Engineering a nanobody against a winged helix-turn-helix regulator

The target, a winged helix-turn-helix transcriptional regulator from Rhodobacterales (possibly one domain of it): MPKHENDENIARALKSLCHPRRIIIMRLLSETKGSELAFRQLQLATGLKNNTLLHHLREMERGWLLTRQRKGPETYYKLSADSLLHSMDLIHEIMNARFHSSQAA

The starting nanobody: EVQLVESGGGLVQTGGSLRLSCTASGSIASFDSMGWYRQVPGTQYELVAGIHRDGRTYYEDSVKGRFTISRDNAKNTLYLQMNSLKPEDTGMYYCAGLAIRFSKMSWGQGTQVTVSS

Predicted complex (target, then binder):
């Protein structure tokens, strides 16, 4: 295996969650049907100023935690957990030597 | 479905006060958050004040210290006390309630606030 090509993706996913407000946003999205909330719903739920909320949403998008879609006059944000969950699995595998010997088979 | 009806708007001089009320047709305890938005014609809606189910509040910087959001669960009513009003506070004020579980935002019809010089 070449040197750890997943390291950058793992770091990017983790960095995108490196703020308490983004954990709150992730929790809110996980609690709603469809894992999706409009910008105004997130604004009211968090009480964040528009520019601050946009900053956090943009940072979460950079780590592939969110996708966005315009639905009429509103922009919706949907939790996309696949990349983060994959990164968590890879971290677990790094910490567990059994994956290393299994992969050699 | 919970319906929201605002009242208490009107015309007031600079420095005056108004108290907006928002009465719900059902329990406001069903909302995770409630708030007041305002719109000046030709602009986007601005969140003026919000209150979470646990009592945490939010205020837009331009209204901090002048406006107070509160709720009375027994009366199913949300309030906005607006003191030291300025012409910049003029706009249509809307009550909103958010049920996060259903991705559902309920809106009132709005009440006009006009602050004269």

Residues are numbered sequentially along each chain, without an antibody numbering scheme. All structures and binding effects described here are inferred by computation, and none has been observed experimentally.

The site centers on the target's helical residues Arg40, Gln41, Gln43, Leu44 and Ala45. On one side lie its Leu28, loop residues Thr32 and Lys33, and strand residues Glu36 and Leu37; on the other is a loop bearing Gly47 and Lys49. The nanobody approaches with all three binding loops (CDR1 to CDR3) and part of its framework. Each round mutates the best binder so far, called the parent, and is compared with it.

1. The predicted consequence of Tyr58Phe/Ile100Leu is preserved binding. In CDR2, Phe58 keeps the contact with target Gly47 and adds target Leu44. In CDR3, Leu100 retains both the contact with target Leu28 and a backbone hydrogen bond to target Thr32, while reaching target Leu37. These conservative changes bring no clear advantage, and the parent stays.

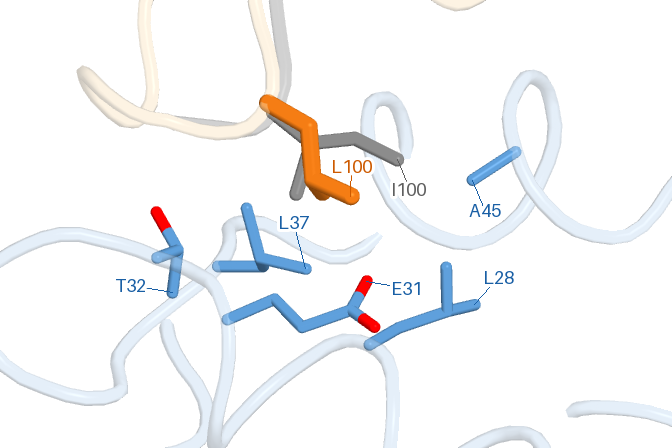
Ile100Leu near target Leu28, Thr32 and Leu37, with the old side chain in gray, the new one in orange and target residues in blue. Each close-up shows one of several predicted models, with close polar atoms joined by dashes; the discussion ignores those that don't recur across predictions.

2. According to the structural model, Ala96Ile/Arg101Gln decreases binding. Both positions are in CDR3. Ile96 rests against target Leu44, which alanine only grazes, and Gln101 keeps the backbone-to-backbone hydrogen bond with target Lys33. The contacts do not explain the decline, and the pair is dropped.

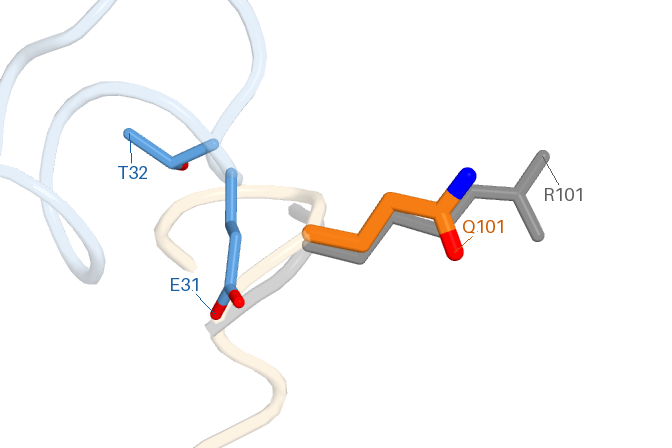
Arg101Gln beside target Glu31 and Thr32.

3. With Tyr58Leu/Phe102Ala, predicted binding suffers. Leu58 still meets target Gly47, while position 102 in CDR3 goes from brushing target Thr32 to having no stable contact. Each mutation removes an aromatic ring. A flat ring may cover the exposed backbone of a glycine better than leucine does, but either change could be responsible. Neither is kept.

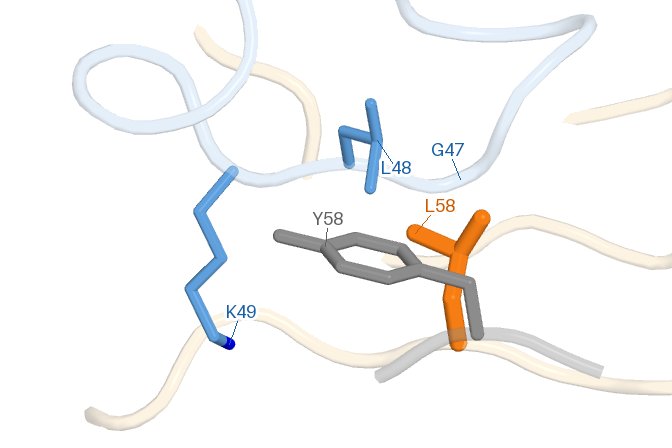
Tyr58Leu with target Gly47, Leu48 and Lys49.

4. Once Tyr58Asp/Leu98Pro/Phe102Leu is made, the modelled interaction is severely undermined. The variant cannot be placed reliably, so its contacts are unknown. In the parent, Leu98 of CDR3 lies against target Gln41, Leu44 and Ala45. Proline there could distort the loop, and aspartate at 58 replaces a ring with a charge that is costly to bury. All three mutations are discarded.

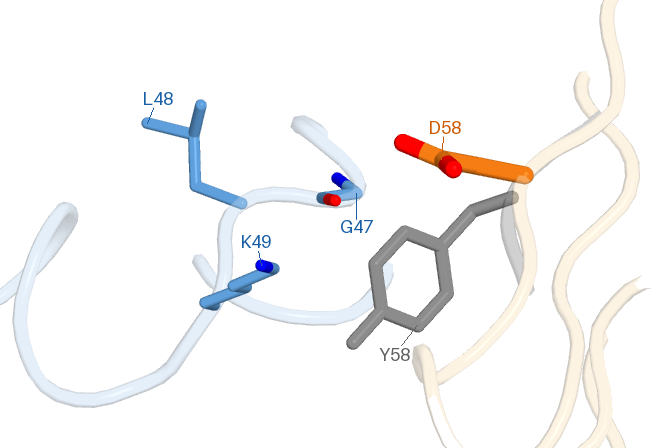
Tyr58Asp overlaid on the parent's pose, with target Gly47, Leu48 and Lys49.

5. His52Arg/Ser103Ala gives what is predicted to be a better binder than the parent. Position 52 in CDR2 only skims target Ala45, before and after. In CDR3, Ala103 gives up serine's side-chain hydrogen bonds to target Gln41 and the Glu36 backbone, but keeps its own backbone bonds to target Thr32 and Gln41. A buried hydroxyl must repay the cost of leaving water, so a methyl group may serve as well or better. Elsewhere, binder Tyr58 gains a hydrogen bond to the target's Leu44 backbone and binder Trp107 meets target Arg40, although binder Lys64 comes near the like charge of target Lys49. The double mutant becomes the parent.

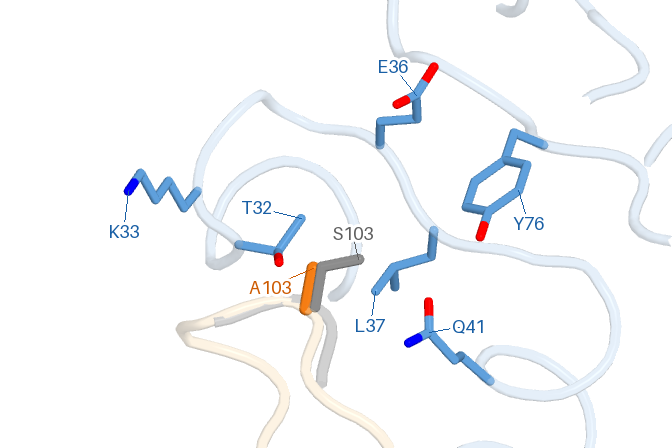
Ser103Ala among target Thr32, Glu36, Leu37 and Gln41.

6. In the calculation, Gly50Pro/Leu98Phe appears to compromise binding badly, and no dependable pose emerges. The parent's Gly50, in CDR2, sits at the edge of target Leu44, and its Leu98 contacts target Gln41 and Ala45. Proline may strain the binder's backbone, and phenylalanine may be too large to fit against the helix. The parent is retained.

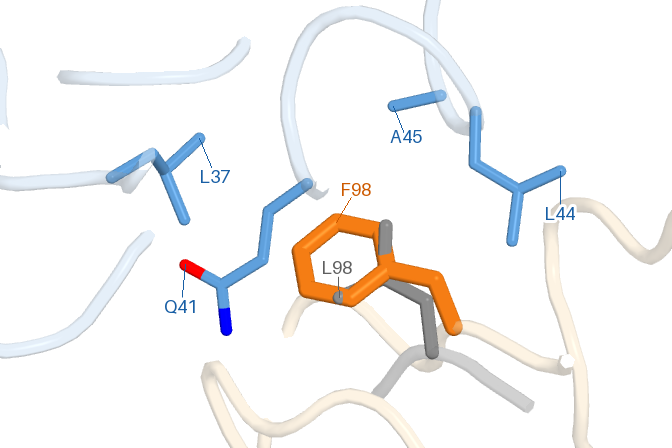
Leu98Phe with target Leu37, Gln41, Leu44 and Ala45.

7. The expected consequence of Ser33Asn/Ile100Val/Lys104Arg is little change in binding. Asn33 in CDR1 adds target Ala45 to serine's contact with target Leu44. Val100 keeps the backbone bond to target Thr32 and touches target Leu28, which Ile100 does not in this parent. Position 104 in CDR3 remains marginal to target Gln41. Even with binder Lys64 no longer close to target Lys49, there is no net gain, and the parent stays.

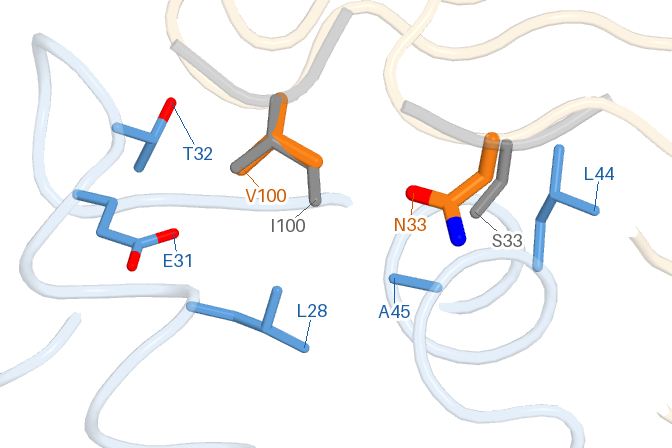
Ile100Val and Ser33Asn with target Leu28, Thr32, Leu44 and Ala45.

8. According to the model, Arg56Gly/Tyr58Phe/Leu98Val increases binding. Position 56 in CDR2 has no lasting target contact in either form. Phe58 loses tyrosine's hydrogen bond and its contact with target Thr46, but lies against target Leu44 and Gly47. Val98 touches target Leu44 as well as Gln41 and Ala45, and binder Ile100 now reaches target Leu37 and Ala45. The shorter valine may let CDR3 settle closer to the helix, though no mutation is tested alone.

In the framework, binder Leu47 trades target Leu44 for Gly47, binder Tyr37 loses its bond to the target's Arg40 backbone, and binder Lys64 is clear of target Lys49. All three mutations are carried forward.

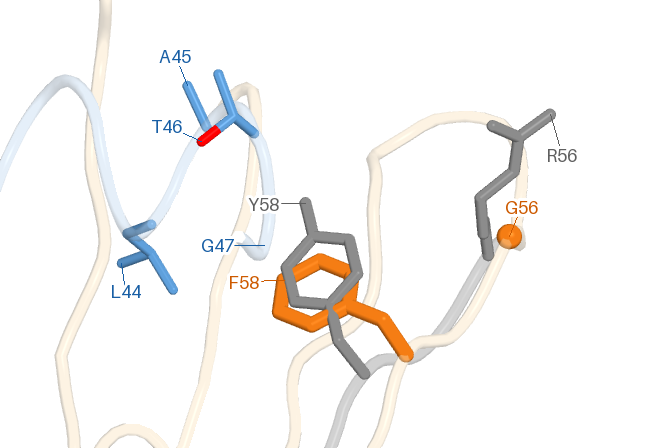
Tyr58Phe and Arg56Gly with target Leu44, Ala45, Thr46 and Gly47.

9. With Ser33Val/Lys104Leu, predicted binding improves. Val33 covers target Leu44 and Ala45, where serine meets only Leu44. Asparagine reaches the same pair in round 7 without benefit, so valine's nonpolar character may be what suits this patch. Leu104, like lysine, hardly touches target Gln41, but its contribution cannot be excluded. Binder Leu47 regains target Leu44 as binder Phe58 loses it. This variant is the new parent.

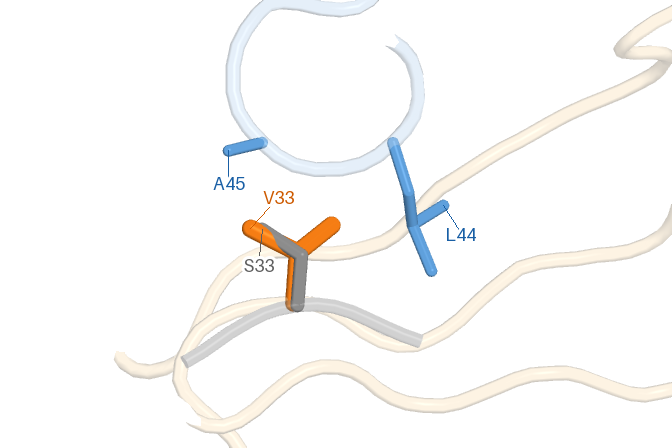
Ser33Val against target Leu44 and Ala45.

10. Once Phe58Leu/Phe102Ile is made, the computed interaction is greatly weakened. Leu58 keeps the contact with target Gly47, Ile102 grazes target Lys33 as well as Thr32, and binder Tyr37 loses contact with target Arg40. These shifts seem too small to explain so large a fall. As in round 3, two rings disappear together, and Phe102 might matter by supporting the shape of CDR3. The pair is rejected.

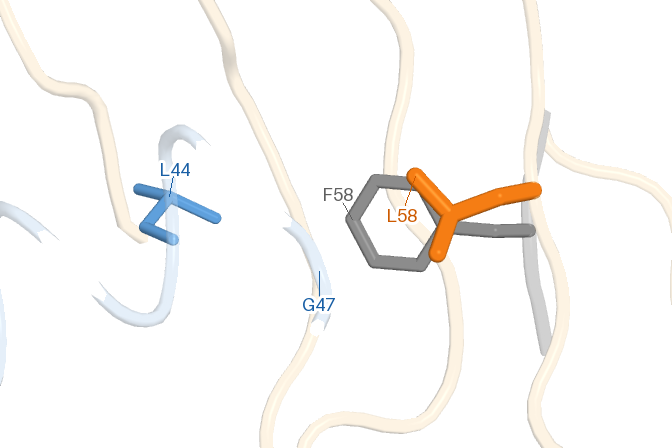
Phe58Leu near target Leu44 and Gly47.

11. Gly35Ile/Phe102Met/Leu104Asn is predicted to give a far poorer binder than the parent, with no trustworthy placement on the target. In the parent, all three positions make only glancing contacts: Gly35 of CDR1 with target Leu44, Phe102 with target Thr32 and Leu104 with target Gln41. A bulky residue at 35 may fill space that the target's leucine needs, though the CDR3 changes could also contribute. None is kept.

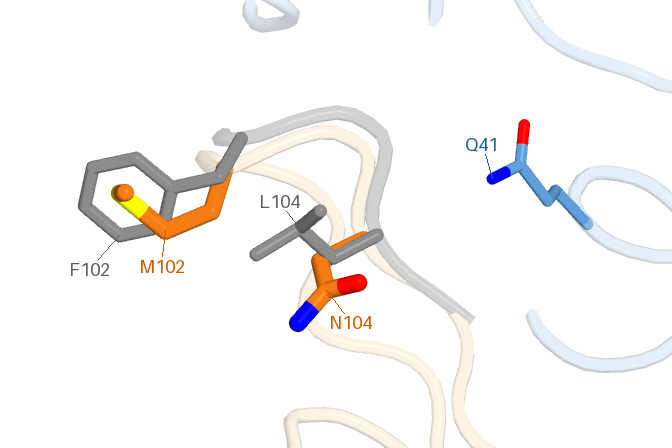
Phe102Met and Leu104Asn overlaid on the parent's pose, with target Gln41.

12. In the calculation, Val33Leu/Met34Phe/Ala96Val appears to compromise binding severely. Leu33 still meets target Leu44 and Ala45, while position 34 in CDR1 and position 96 remain at the fringe of that leucine. Binder Phe58 gains contact with it and binder Met105 loses contact. The contacts offer little explanation, but three enlarged side chains may crowd the binder's own structure. The parent stands.

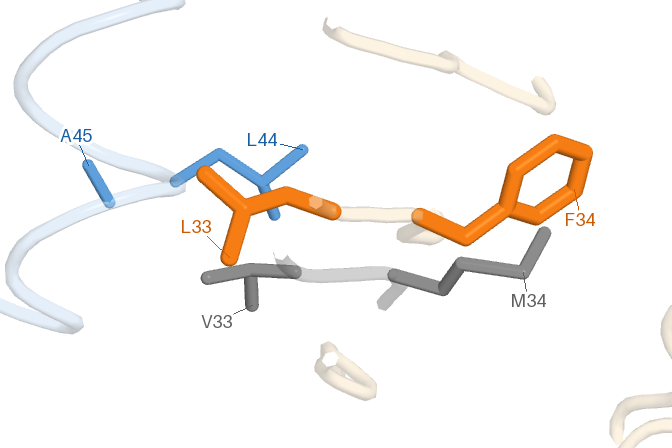
Val33Leu and Met34Phe near target Leu44 and Ala45.

13. The predicted consequence of Val33Ile/Val98Phe/Ile100Leu is much weaker binding. Ile33 keeps valine's contacts, but Phe98 exchanges target Leu44 for Leu37. Leu100 loses target Leu37 and Ala45, retaining Leu28 and the Thr32 backbone bond, and binder Tyr37 loses both its packing and its hydrogen bond with target Gln43. Together with round 6, this suggests that a ring at 98 wedges the surfaces apart. The variant is set aside.

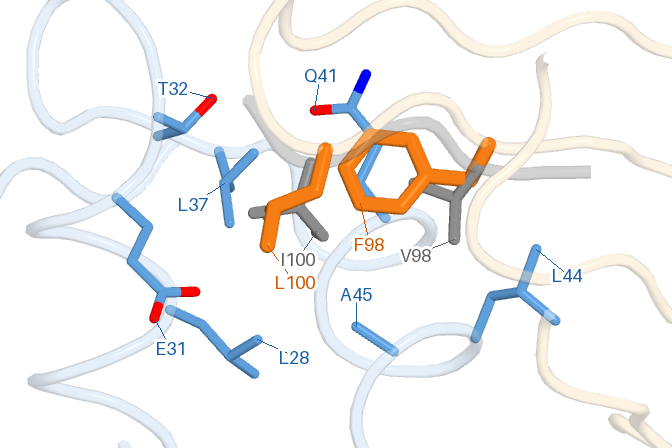
Ile100Leu and Val98Phe with target Leu28, Leu37, Gln41, Leu44 and Ala45.

14. According to the model, Gly35Leu/Phe102Lys sharply decreases binding. No credible pose is found to replace the parent's light contacts with target Leu44 and Thr32. As in round 11, position 35 gains bulk while position 102 loses its ring, so the two effects cannot be separated. Both mutations are dropped.

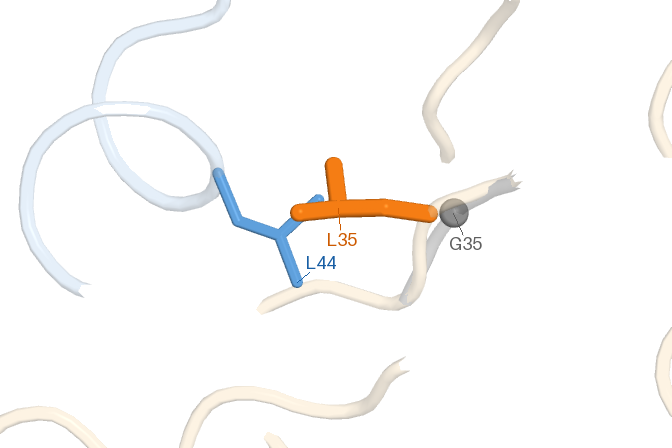
Gly35Leu overlaid on the parent's pose, beside target Leu44.

15. With Val98Leu/Ile100Gly, predicted binding suffers heavily. Leu98 keeps target Gln41 and Ala45 but loses Leu44. Gly100 holds none of isoleucine's contacts with target Leu28, Leu37 and Ala45, nor even the backbone bond to Thr32. Binder Val33 loses target Ala45 and binder Tyr37 loses its Arg40 contact and Gln43 hydrogen bond, though binder Tyr45 now meets target Arg40. Since earlier parents tolerate Leu98, the likelier cause is glycine, which removes a hydrophobic anchor and loosens the loop. The parent is unchanged.

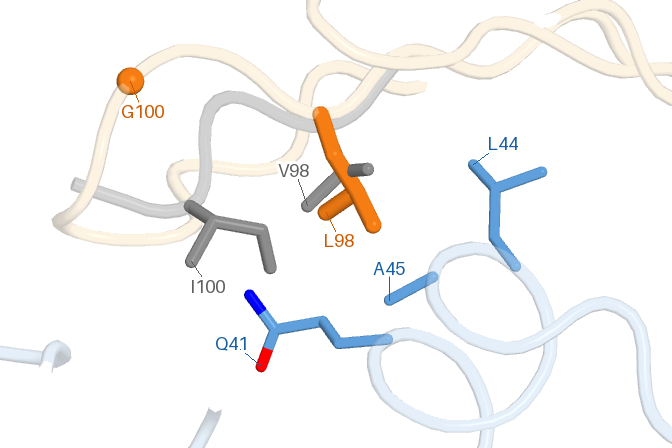
Ile100Gly and Val98Leu with target Gln41, Leu44 and Ala45, the parent overlaid on the variant's pose.

16. Once Ala99Ile/Ile100Leu is made, the modelled interaction is about as strong as the parent's. Position 99 in CDR3 stays out of steady contact. Leu100 loses target Leu28 but keeps Leu37, Ala45 and the Thr32 backbone bond. Binder Val33 loses target Ala45, and binder Ala103 loses its bond to target Thr32, at no evident cost. As in round 1, leucine seems an adequate substitute at 100, but the parent stays.

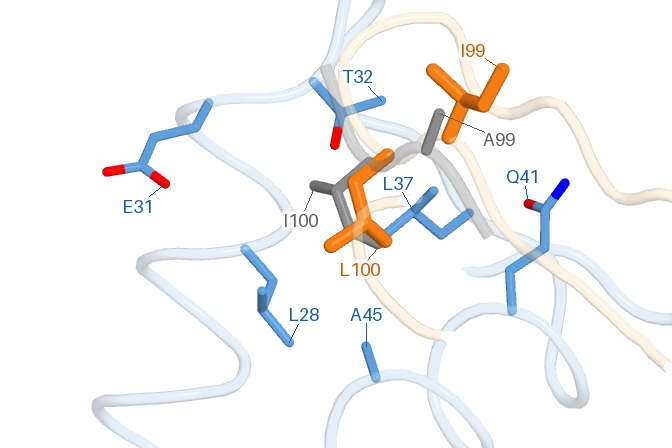
Ile100Leu and Ala99Ile with target Leu28, Thr32, Leu37 and Ala45.

17. Phe58His/Ile100Leu/Ala103Ser is expected to give a poorer binder than the parent. His58 keeps the contact with target Gly47 and adds a hydrogen bond to its backbone. Leu100 behaves as in round 16. Ser103 restores the side-chain bonds to target Glu36 and Gln41 but lacks alanine's backbone bond to target Thr32. Because Leu100 is tolerated elsewhere, suspicion falls on the two polar substitutions, whose new bonds may not repay the loss of water. The variant is not adopted.

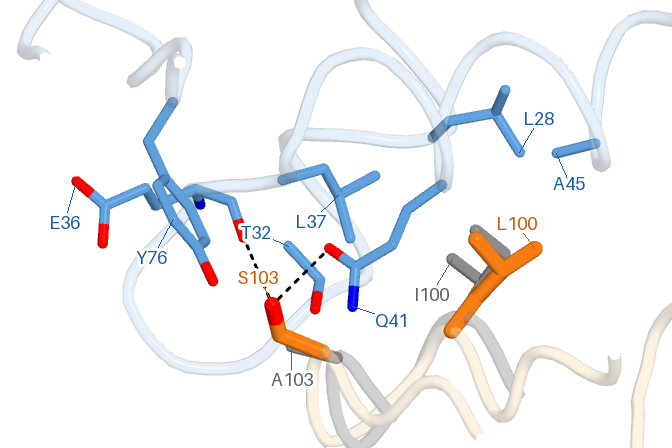
Ile100Leu and Ala103Ser with target Leu28, Thr32, Glu36, Leu37 and Gln41.

The best design overall is that of round 9, which carries Ser33Val/His52Arg/Arg56Gly/Tyr58Phe/Leu98Val/Ser103Ala/Lys104Leu. It is predicted to bind far better than the starting nanobody, and its interface is modelled with confidence.

Its sequence: EVQLVESGGGLVQTGGSLRLSCTASGSIASFDVMGWYRQVPGTQYELVAGIRRDGGTFYEDSVKGRFTISRDNAKNTLYLQMNSLKPEDTGMYYCAGVAIRFALMSWGQGTQVTVSS

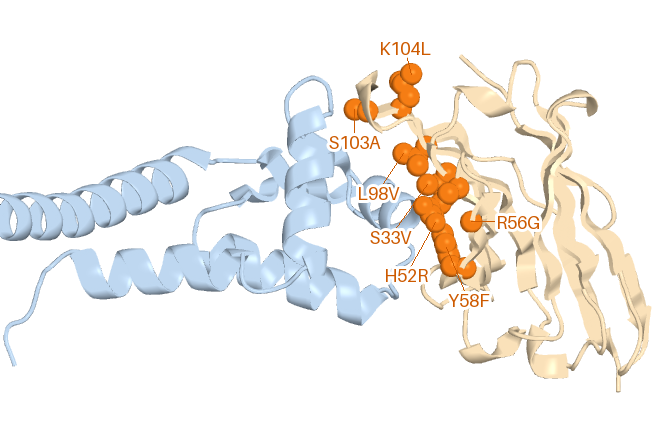
The final complex, with the target in pale blue, the binder in pale orange and side chains that differ from the start as orange spheres.

The predictions favor a close, largely nonpolar fit around the target's Gln41, Leu44 and Ala45, supplied by compact valines at binder positions 33 and 98, with Leu47 and Met105 alongside. They favor a branched aliphatic residue at binder position 100, facing target Leu28 and Leu37, and phenylalanine or tyrosine at 58, over target Gly47. The backbone of binder residues 100, 101 and 103 fastens CDR3 to target Thr32, Lys33 and Gln41, with alanine apparently preferred to serine at 103. The framework completes the interface: binder Tyr37 bonds to target Gln43, binder Gln44 and Tyr45 bond to target Asn50, binder Asp61 forms a salt bridge with target Lys49, and binder Trp107 rests on target Arg40.

The predictions disfavor variants with bulk at binder positions 35 or 96, proline at 50 or 98, phenylalanine at 98, glycine at 100 or any of the tested replacements for Phe102. Each of these comes with other mutations, so the individual blame is inferred. Extra hydrogen bonds or larger side chains do not by themselves improve predicted binding to this target.